Q: What is the target?

A: An aryl carrier domain-containing protein from Mycobacteriales, possibly just one domain of it. The site is a patch of helices and loops mixing acidic and hydrophobic side chains.

Q: The target sequence is: MTASQPDSLTVERIRADIAAALDCSVGDLTRQVVLLDCGLDSMRLVMLVEDWRAAGFDVDFFRLSELSTLGEWEDELASLQG

The starting antibody Fv is: VH: QVQLQESGPGLVAPSQSLSITCTVSGFSIKPYAVNWVRQPPGKGLEWLGMIWLGGKTRYNSALKSRLSISKDNSKSQVFLKMNSLHTDDTARYYCARARAMAMDYWGQGTTVTVSS VL: DIVLTQSPASLSASVGETVTITCRASGNILFDLAWYQQKQGKSPQLLVYYASRLADGVPSRFSGSGSGTQYSLKINSLQPDDFGSYYCQHGLGEYTFGGGTKLEIK

Predicted complex (target, then binder):
Amino acid sequence: MTASQPDSLTVERIRADIAAALDCSVGDLTRQVVLLDCGLDSMRLVMLVEDWRAAGFDVDFFRLSELSTLGEWEDELASLQG
Amino acid sequence: QVQLQESGPGLVAPSQSLSITCTVSGFSIKPYAVNWVRQPPGKGLEWLGMIWLGGKTRYNSALKSRLSISKDNSKSQVFLKMNSLHTDDTARYYCARARAMAMDYWGQGTTVTVSS
Amino acid sequence: DIVLTQSPASLSASVGETVTITCRASGNILFDLAWYQQKQGKSPQLLVYYASRLADGVPSRFSGSGSGTQYSLKINSLQPDDFGSYYCQHGLGEYTFGGGTKLEIK
């Protein structure tokens, strides 16, 4: 019997959502990737933030835009979960 | 020292194709978006397109049918091809590295003249 | 696509003056605006990105501001080296440049 997974913003989900926004594979993403330097525009960022907020996370567009690497984004998003 | 350098044909006849190579040093092109921008003599800047992570591309919609951008990560090169040239395509062509949806390092540019 | 309108198209000013150049977008660009300086015969150089963040090595007398559809570049205490052309650019969807502002010595 598998335990139910929490409804959470996991690294796996974060990377899947970002890969879809960039039209790239998840395998292209590492913690060192600087998302705003590799093709992610502000419209796509807003859409990601809106999707994550609809899932119940208090994500701030301007806070993410201040960060650099995917690893920093993942750490920030993890801190919102508690 | 981040550097980009464009190399192109100089003079090209109308209806022919243009090929320009951007050779990069000082950074790996694999994780960066690279843009192509042109500037006709005495005029402003016009974005042509970009290539980014995973080899994905986006083009200026007015020119999309004539443009192709590709890259070779192992050679540190990005390529621009433009088909069906007109005299209006006379311009200085630049490649530029992305920074936060802007462009922080630019090549010197290469001038292409389209003339019979 | 979102069009950028730069004003003024040309501007004369003296060394030591403060000038402001504006860039108006035809739709909300969400702070996704950059400013470039271009000297005659040279490549553009990034001054400001993300509306208000100075690029590395840019003097603090340059500043960007704005939100929504209205953005500005301010140059305090003009130096001789500041004369040239200035372009704004947004990166929302397709990248688009403004028409430019030529800043000339009075």

How should I read the answers?

A: All structures and outcomes are model predictions, unverified by measurement. Numbering is sequential along each chain. Binder residues carry VH or VL, and the others are the target's. The reference is the best design so far.

Q: VH Leu53, in CDR-H2, touches Asp28 and Cys38. Does VH L53I bind more tightly than the starting design?

A: Yes, it is predicted to, and it becomes the reference. The isoleucine keeps those contacts and adds Leu22 and Cys24, although VL Gly93 loses a hydrogen bond to Asp41. Branching nearer the backbone probably suits this hydrophobic patch.

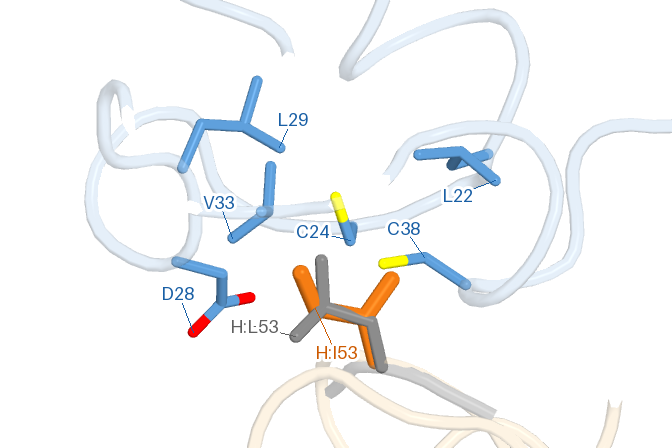
VH L53I near Leu22, Cys24, Asp28 and Cys38, with the old side chain gray, the new one orange and target residues blue. These views use one predicted model apiece and draw its polar contacts as dashes; a bond that most other predictions lack is treated as absent in the text.

Q: VH Tyr32, in CDR-H1, rests against Asp37. Estimate whether VH Y32L improves, impairs or maintains binding.

A: It likely maintains it, and the reference stays. Leucine also reaches Asp37, suggesting that this contact needs no aromatic ring.

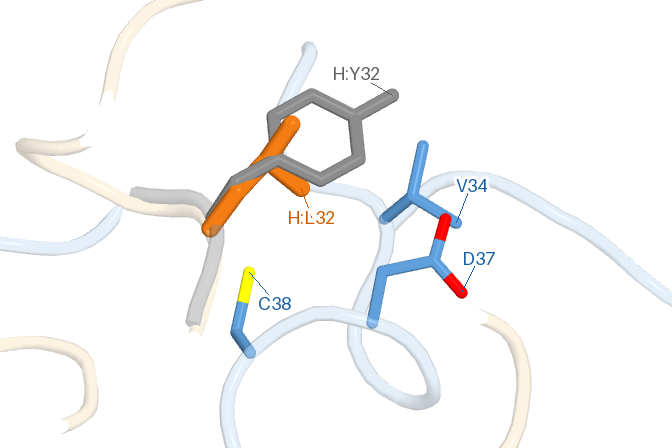
VH Y32L near Val34, Asp37 and Cys38.

Q: Consider VH G54M, where the glycine grazes Cys24 and Asp28. Does it raise, lower or preserve binding?

A: It lowers predicted binding sharply, leaving no reliable pose. The loop may need glycine's small size or backbone freedom.

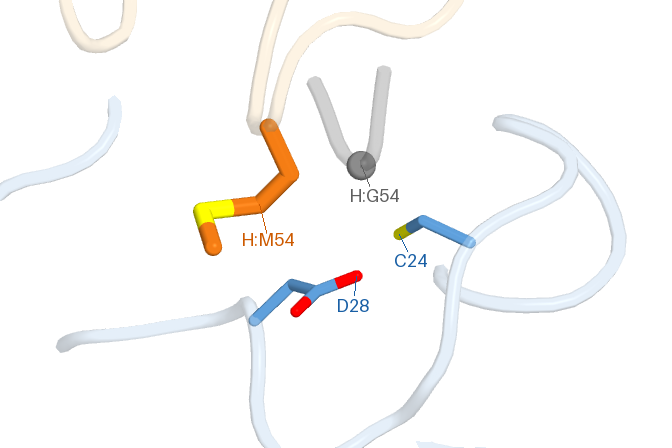
VH G54M near Cys24 and Asp28.

Q: In the CDR3 loops, VH Met101 contacts Asp41 and VL Gly91 just brushes it. Does VH M101F + VL G91F bind more tightly?

A: Yes, by prediction, and both carry forward. VH Phe101 meets Leu36, Leu40, Asp41 and Ser42. VL Phe91 lies against Asp41, its backbone hydrogen-bonding to Ser42, and VH Tyr32 gains Val34 and Cys38. The rings plausibly fill spare space, though neither can be credited alone.

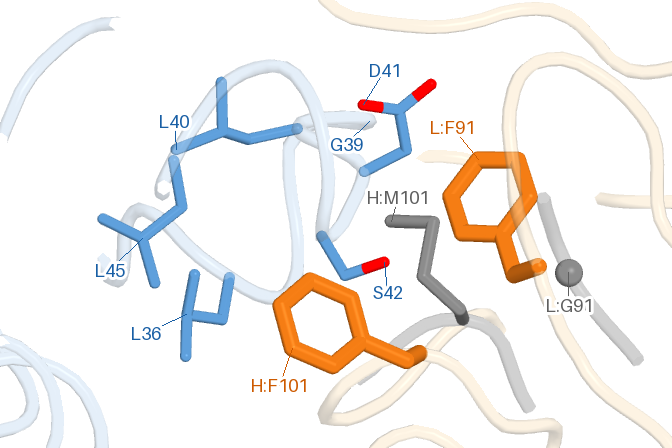
VH M101F + VL G91F near Leu36, Leu40, Asp41 and Ser42.

Q: VH Ile53 touches Leu22, Cys24, Asp28 and Cys38, VH Arg58 sits near the like-charged Arg44, and VH Phe101 covers Leu36 and Leu40 through Ser42. What is your estimate for VH I53L + R58S + F101M?

A: It likely impairs binding severely, with no dependable pose. Undoing earlier substitutions probably costs packing, but the share due to losing the arginine is unknown.

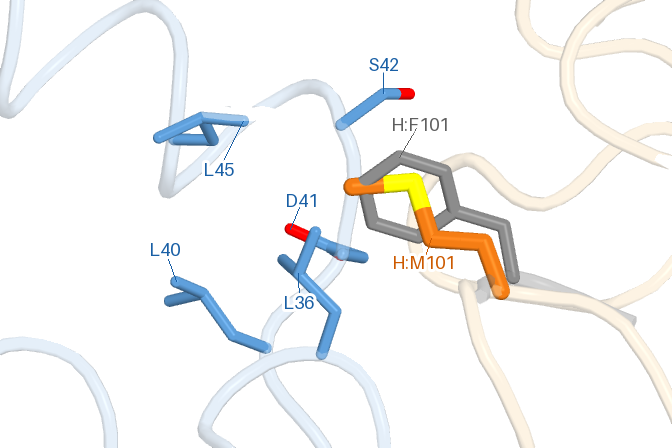
VH F101M near Leu36, Leu40, Asp41 and Ser42.

Q: Consider VH P31V + Y32L. The proline skims Val33, Asp37 and Cys38, while the tyrosine now contacts Val34, Asp37 and Cys38 and hydrogen-bonds to Val34's backbone. What happens to binding?

A: The prediction drops steeply, and placement becomes uncertain. VH Y32L is tolerated in the earlier design, so proline's rigidity may matter, but the tyrosine also has more to lose here.

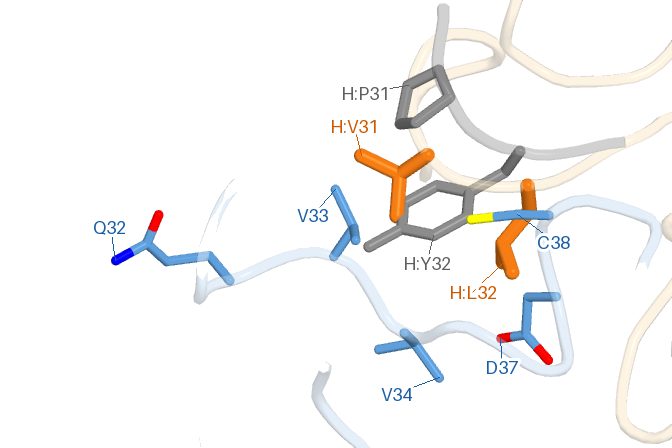
VH P31V + Y32L overlaid on the reference pose, near Val33, Val34, Asp37 and Cys38.

Q: VL Leu92, in CDR-L3, touches Met43. Does VL L92F bind more tightly?

A: Yes, tighter binding is expected, making this the reference. The phenylalanine contacts both Ser42 and Met43, and VL Phe91 gains a backbone-to-backbone hydrogen bond with Ser42. A broad ring probably covers the methionine better.

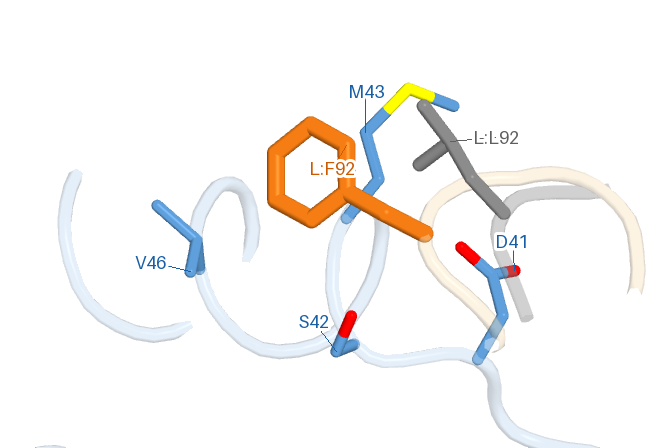
VL L92F near Ser42, Met43 and Val46.

Q: VH Ala98 grazes Asp37, VH Arg99 leans on it, and VL Phe31, in CDR-L1, meets Phe62. Estimate the effect of VH A98Q + R99Y + VL F31N.

A: It likely impairs binding. VH Gln98 touches Asp37 and hydrogen-bonds to Leu36's backbone, but VH Tyr99 and VL Asn31 make only glancing contact. Removing a positive charge beside Asp37 may contribute.

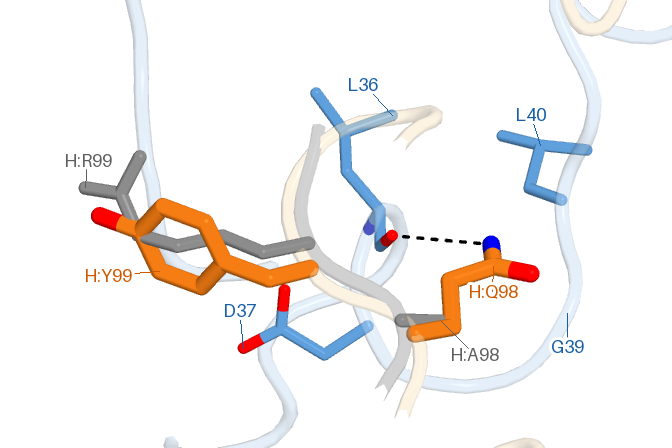
VH A98Q + R99Y near Leu36 and Asp37.

Q: Consider VH A100G + VL D32S. The alanine's backbone hydrogen-bonds to Leu36 and Asp37, and the aspartate nestles against Ser42 and hydrogen-bonds to it. Does binding rise, fall or hold?

A: It falls in the model. VH Gly100 loses the Leu36 bond, while VL Ser32 keeps a bond to Ser42 but loses the packing. Either loss could matter.

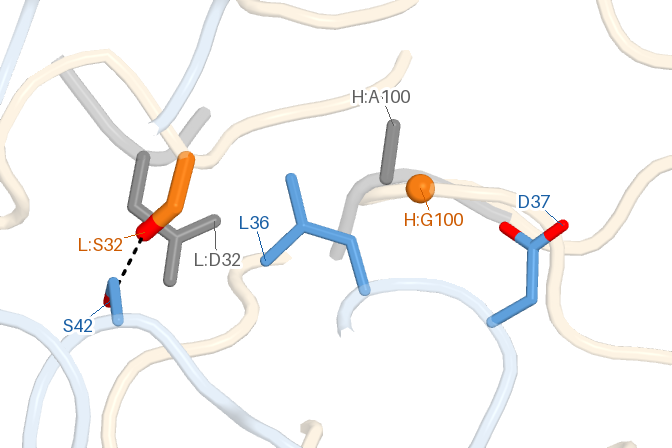
VH A100G + VL D32S near Leu36, Asp37 and Ser42.

Q: VH Met50 touches Gly39, VH Ile53 occupies the patch around Cys38, and VL Asp32 bonds to Ser42. Does VH M50P + I53N + VL D32Y bind more tightly?

A: No, predicted binding is far weaker, without a trustworthy pose. Proline could distort the strand, asparagine is polar for that patch, and tyrosine could crowd Ser42, but these effects cannot be separated.

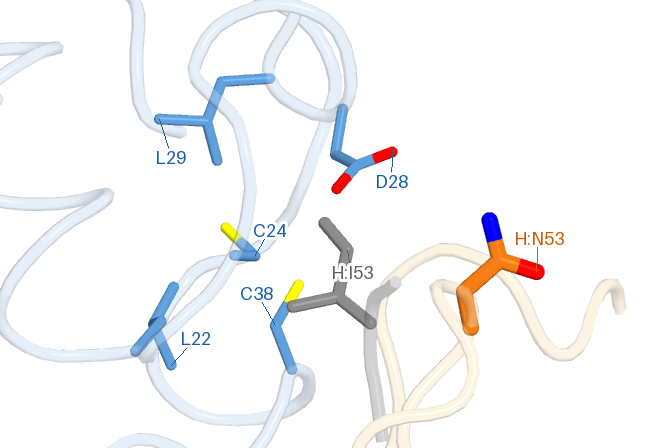
VH I53N overlaid on the reference pose, near Leu22, Cys24, Asp28 and Cys38.

Q: VH Trp52 contacts Leu22, Cys38 and Gly39 and hydrogen-bonds to Leu22's backbone. VH Ala100 bonds to Leu36 and Asp37, and VL Phe31 meets Phe62. What do you expect from VH W52G + A100G + VL F31N?

A: It likely improves binding, and all three enter the reference. VH Gly52 only brushes Cys38, VH Gly100 keeps both backbone bonds, and VL Asn31 contacts Phe62. VH Ile53 trades Leu22 for Val33, and VH Ala98 settles against Asp37.

The contacts do not readily explain the gain. Removing the tryptophan may let the loops reseat, but that mutation is not isolated. The other two also appear in weaker designs, so context seems important.

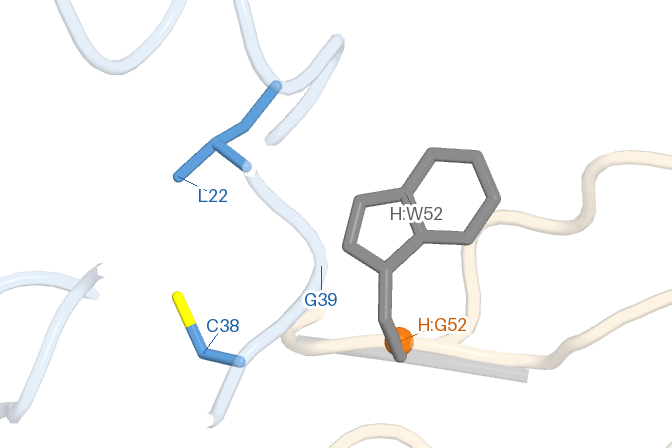
VH W52G near Leu22, Cys38 and Gly39.

Q: Consider VH F101H, where the phenylalanine touches Leu36, Asp41 and Ser42. Does it raise, lower or preserve binding?

A: It preserves predicted binding, so the phenylalanine stays. Histidine keeps those contacts and adds hydrogen bonds to Ser42 and the backbones of Leu36 and Leu40. However, VH Gly100 loses its Leu36 bond and VL Phe91 a bond to Ser42, so the changes may cancel.

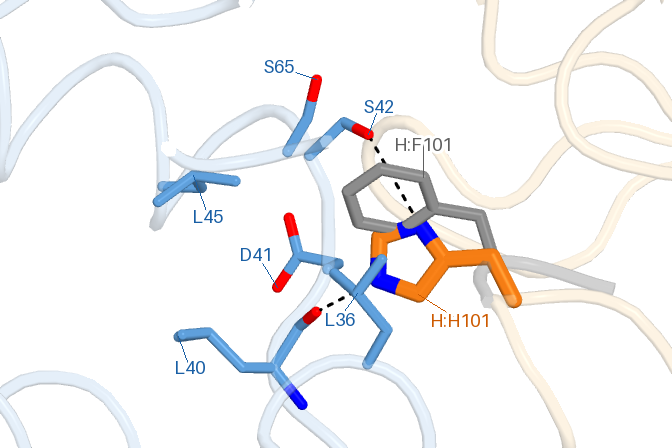
VH F101H near Leu36, Leu40, Asp41 and Ser42.

Q: VH Gly54 now grazes only Asp28. Does VH G54H bind more tightly?

A: No, computed binding is much weaker, and the histidine finds no lasting contact. As with methionine, a large side chain seems to suit this loop poorly.

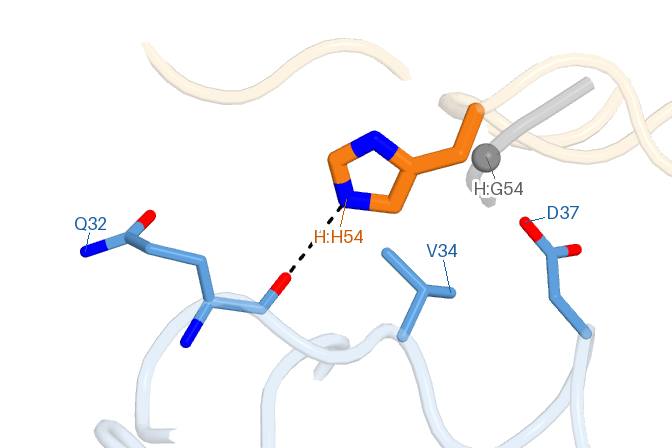
VH G54H with the reference laid onto the variant's pose, near Gln32, Val34 and Asp37.

Q: VH Tyr32 is back to touching just Asp37. Estimate the effect of VH Y32Q.

A: It likely maintains binding, leaving the reference in place. Glutamine hardly reaches Asp37, suggesting that this side-chain contact contributes little.

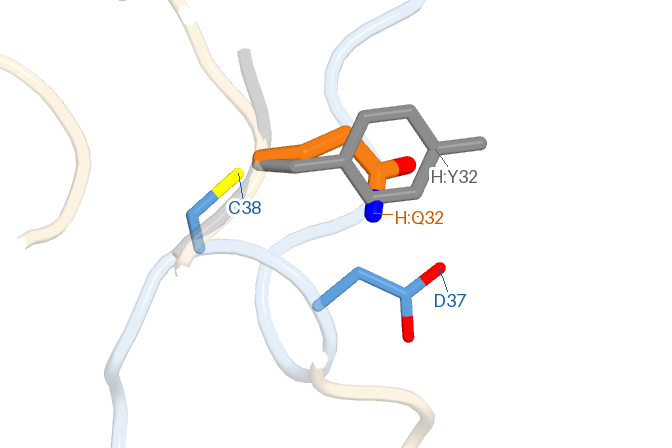
VH Y32Q near Asp37 and Cys38.

Q: Consider VL G93P, where the glycine's backbone hydrogen-bonds to Asp41. What happens to binding?

A: It is predicted to fall sharply. Proline makes no persistent contact, and VL Phe91 loses its backbone-to-backbone bond with Ser42. Proline lacks an amide hydrogen and restricts the loop, either of which could explain this.

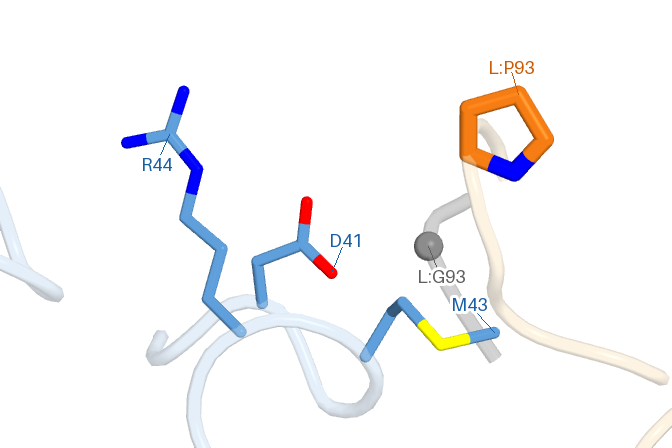
VL G93P near Asp41, Met43 and Arg44.

Q: Which design is best overall?

A: The one carrying VH W52G + L53I + A100G + M101F and VL F31N + G91F + L92F. It has a confidently modelled interface and is predicted to bind far better than the start.

Its sequence is: VH: QVQLQESGPGLVAPSQSLSITCTVSGFSIKPYAVNWVRQPPGKGLEWLGMIGIGGKTRYNSALKSRLSISKDNSKSQVFLKMNSLHTDDTARYYCARARGFAMDYWGQGTTVTVSS VL: DIVLTQSPASLSASVGETVTITCRASGNILNDLAWYQQKQGKSPQLLVYYASRLADGVPSRFSGSGSGTQYSLKINSLQPDDFGSYYCQHFFGEYTFGGGTKLEIK

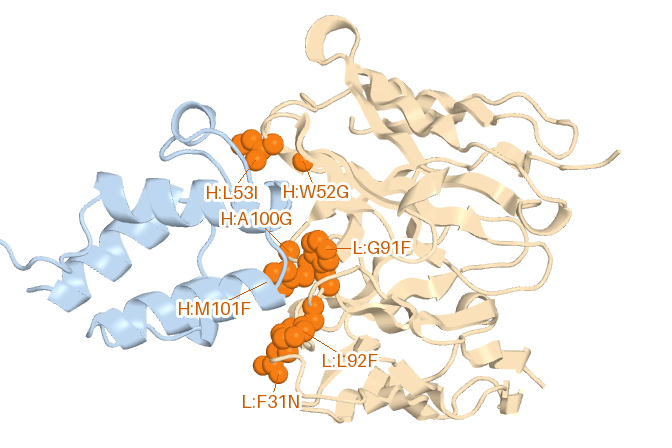
The final complex, with the target pale blue, the binder pale orange and side chains that differ from the start as orange spheres.

Q: What does this target want from a binder?

A: The predictions favor a close fit along Leu36 through Met43. Backbone hydrogen bonds run from VH Ala33 to Asp37, VH Ile53 to Cys38, VH Gly100 to Leu36 and Asp37, VL Phe91 to Ser42, and VL Gly93 to Asp41. VH Arg58 adds a salt bridge to Asp41, and VL Asp32 hydrogen-bonds to Ser42.

Around these, they favor isoleucine at VH 53, phenylalanine or histidine at VH 101, and phenylalanine at VL 92 against Met43. Phenylalanine at VL 91 and glycine at VH 52 have support only in combinations, while VH 32 tolerates leucine or glutamine in the single mutations. They disfavor large side chains at VH 54 and proline at VL 93, where glycine is best kept.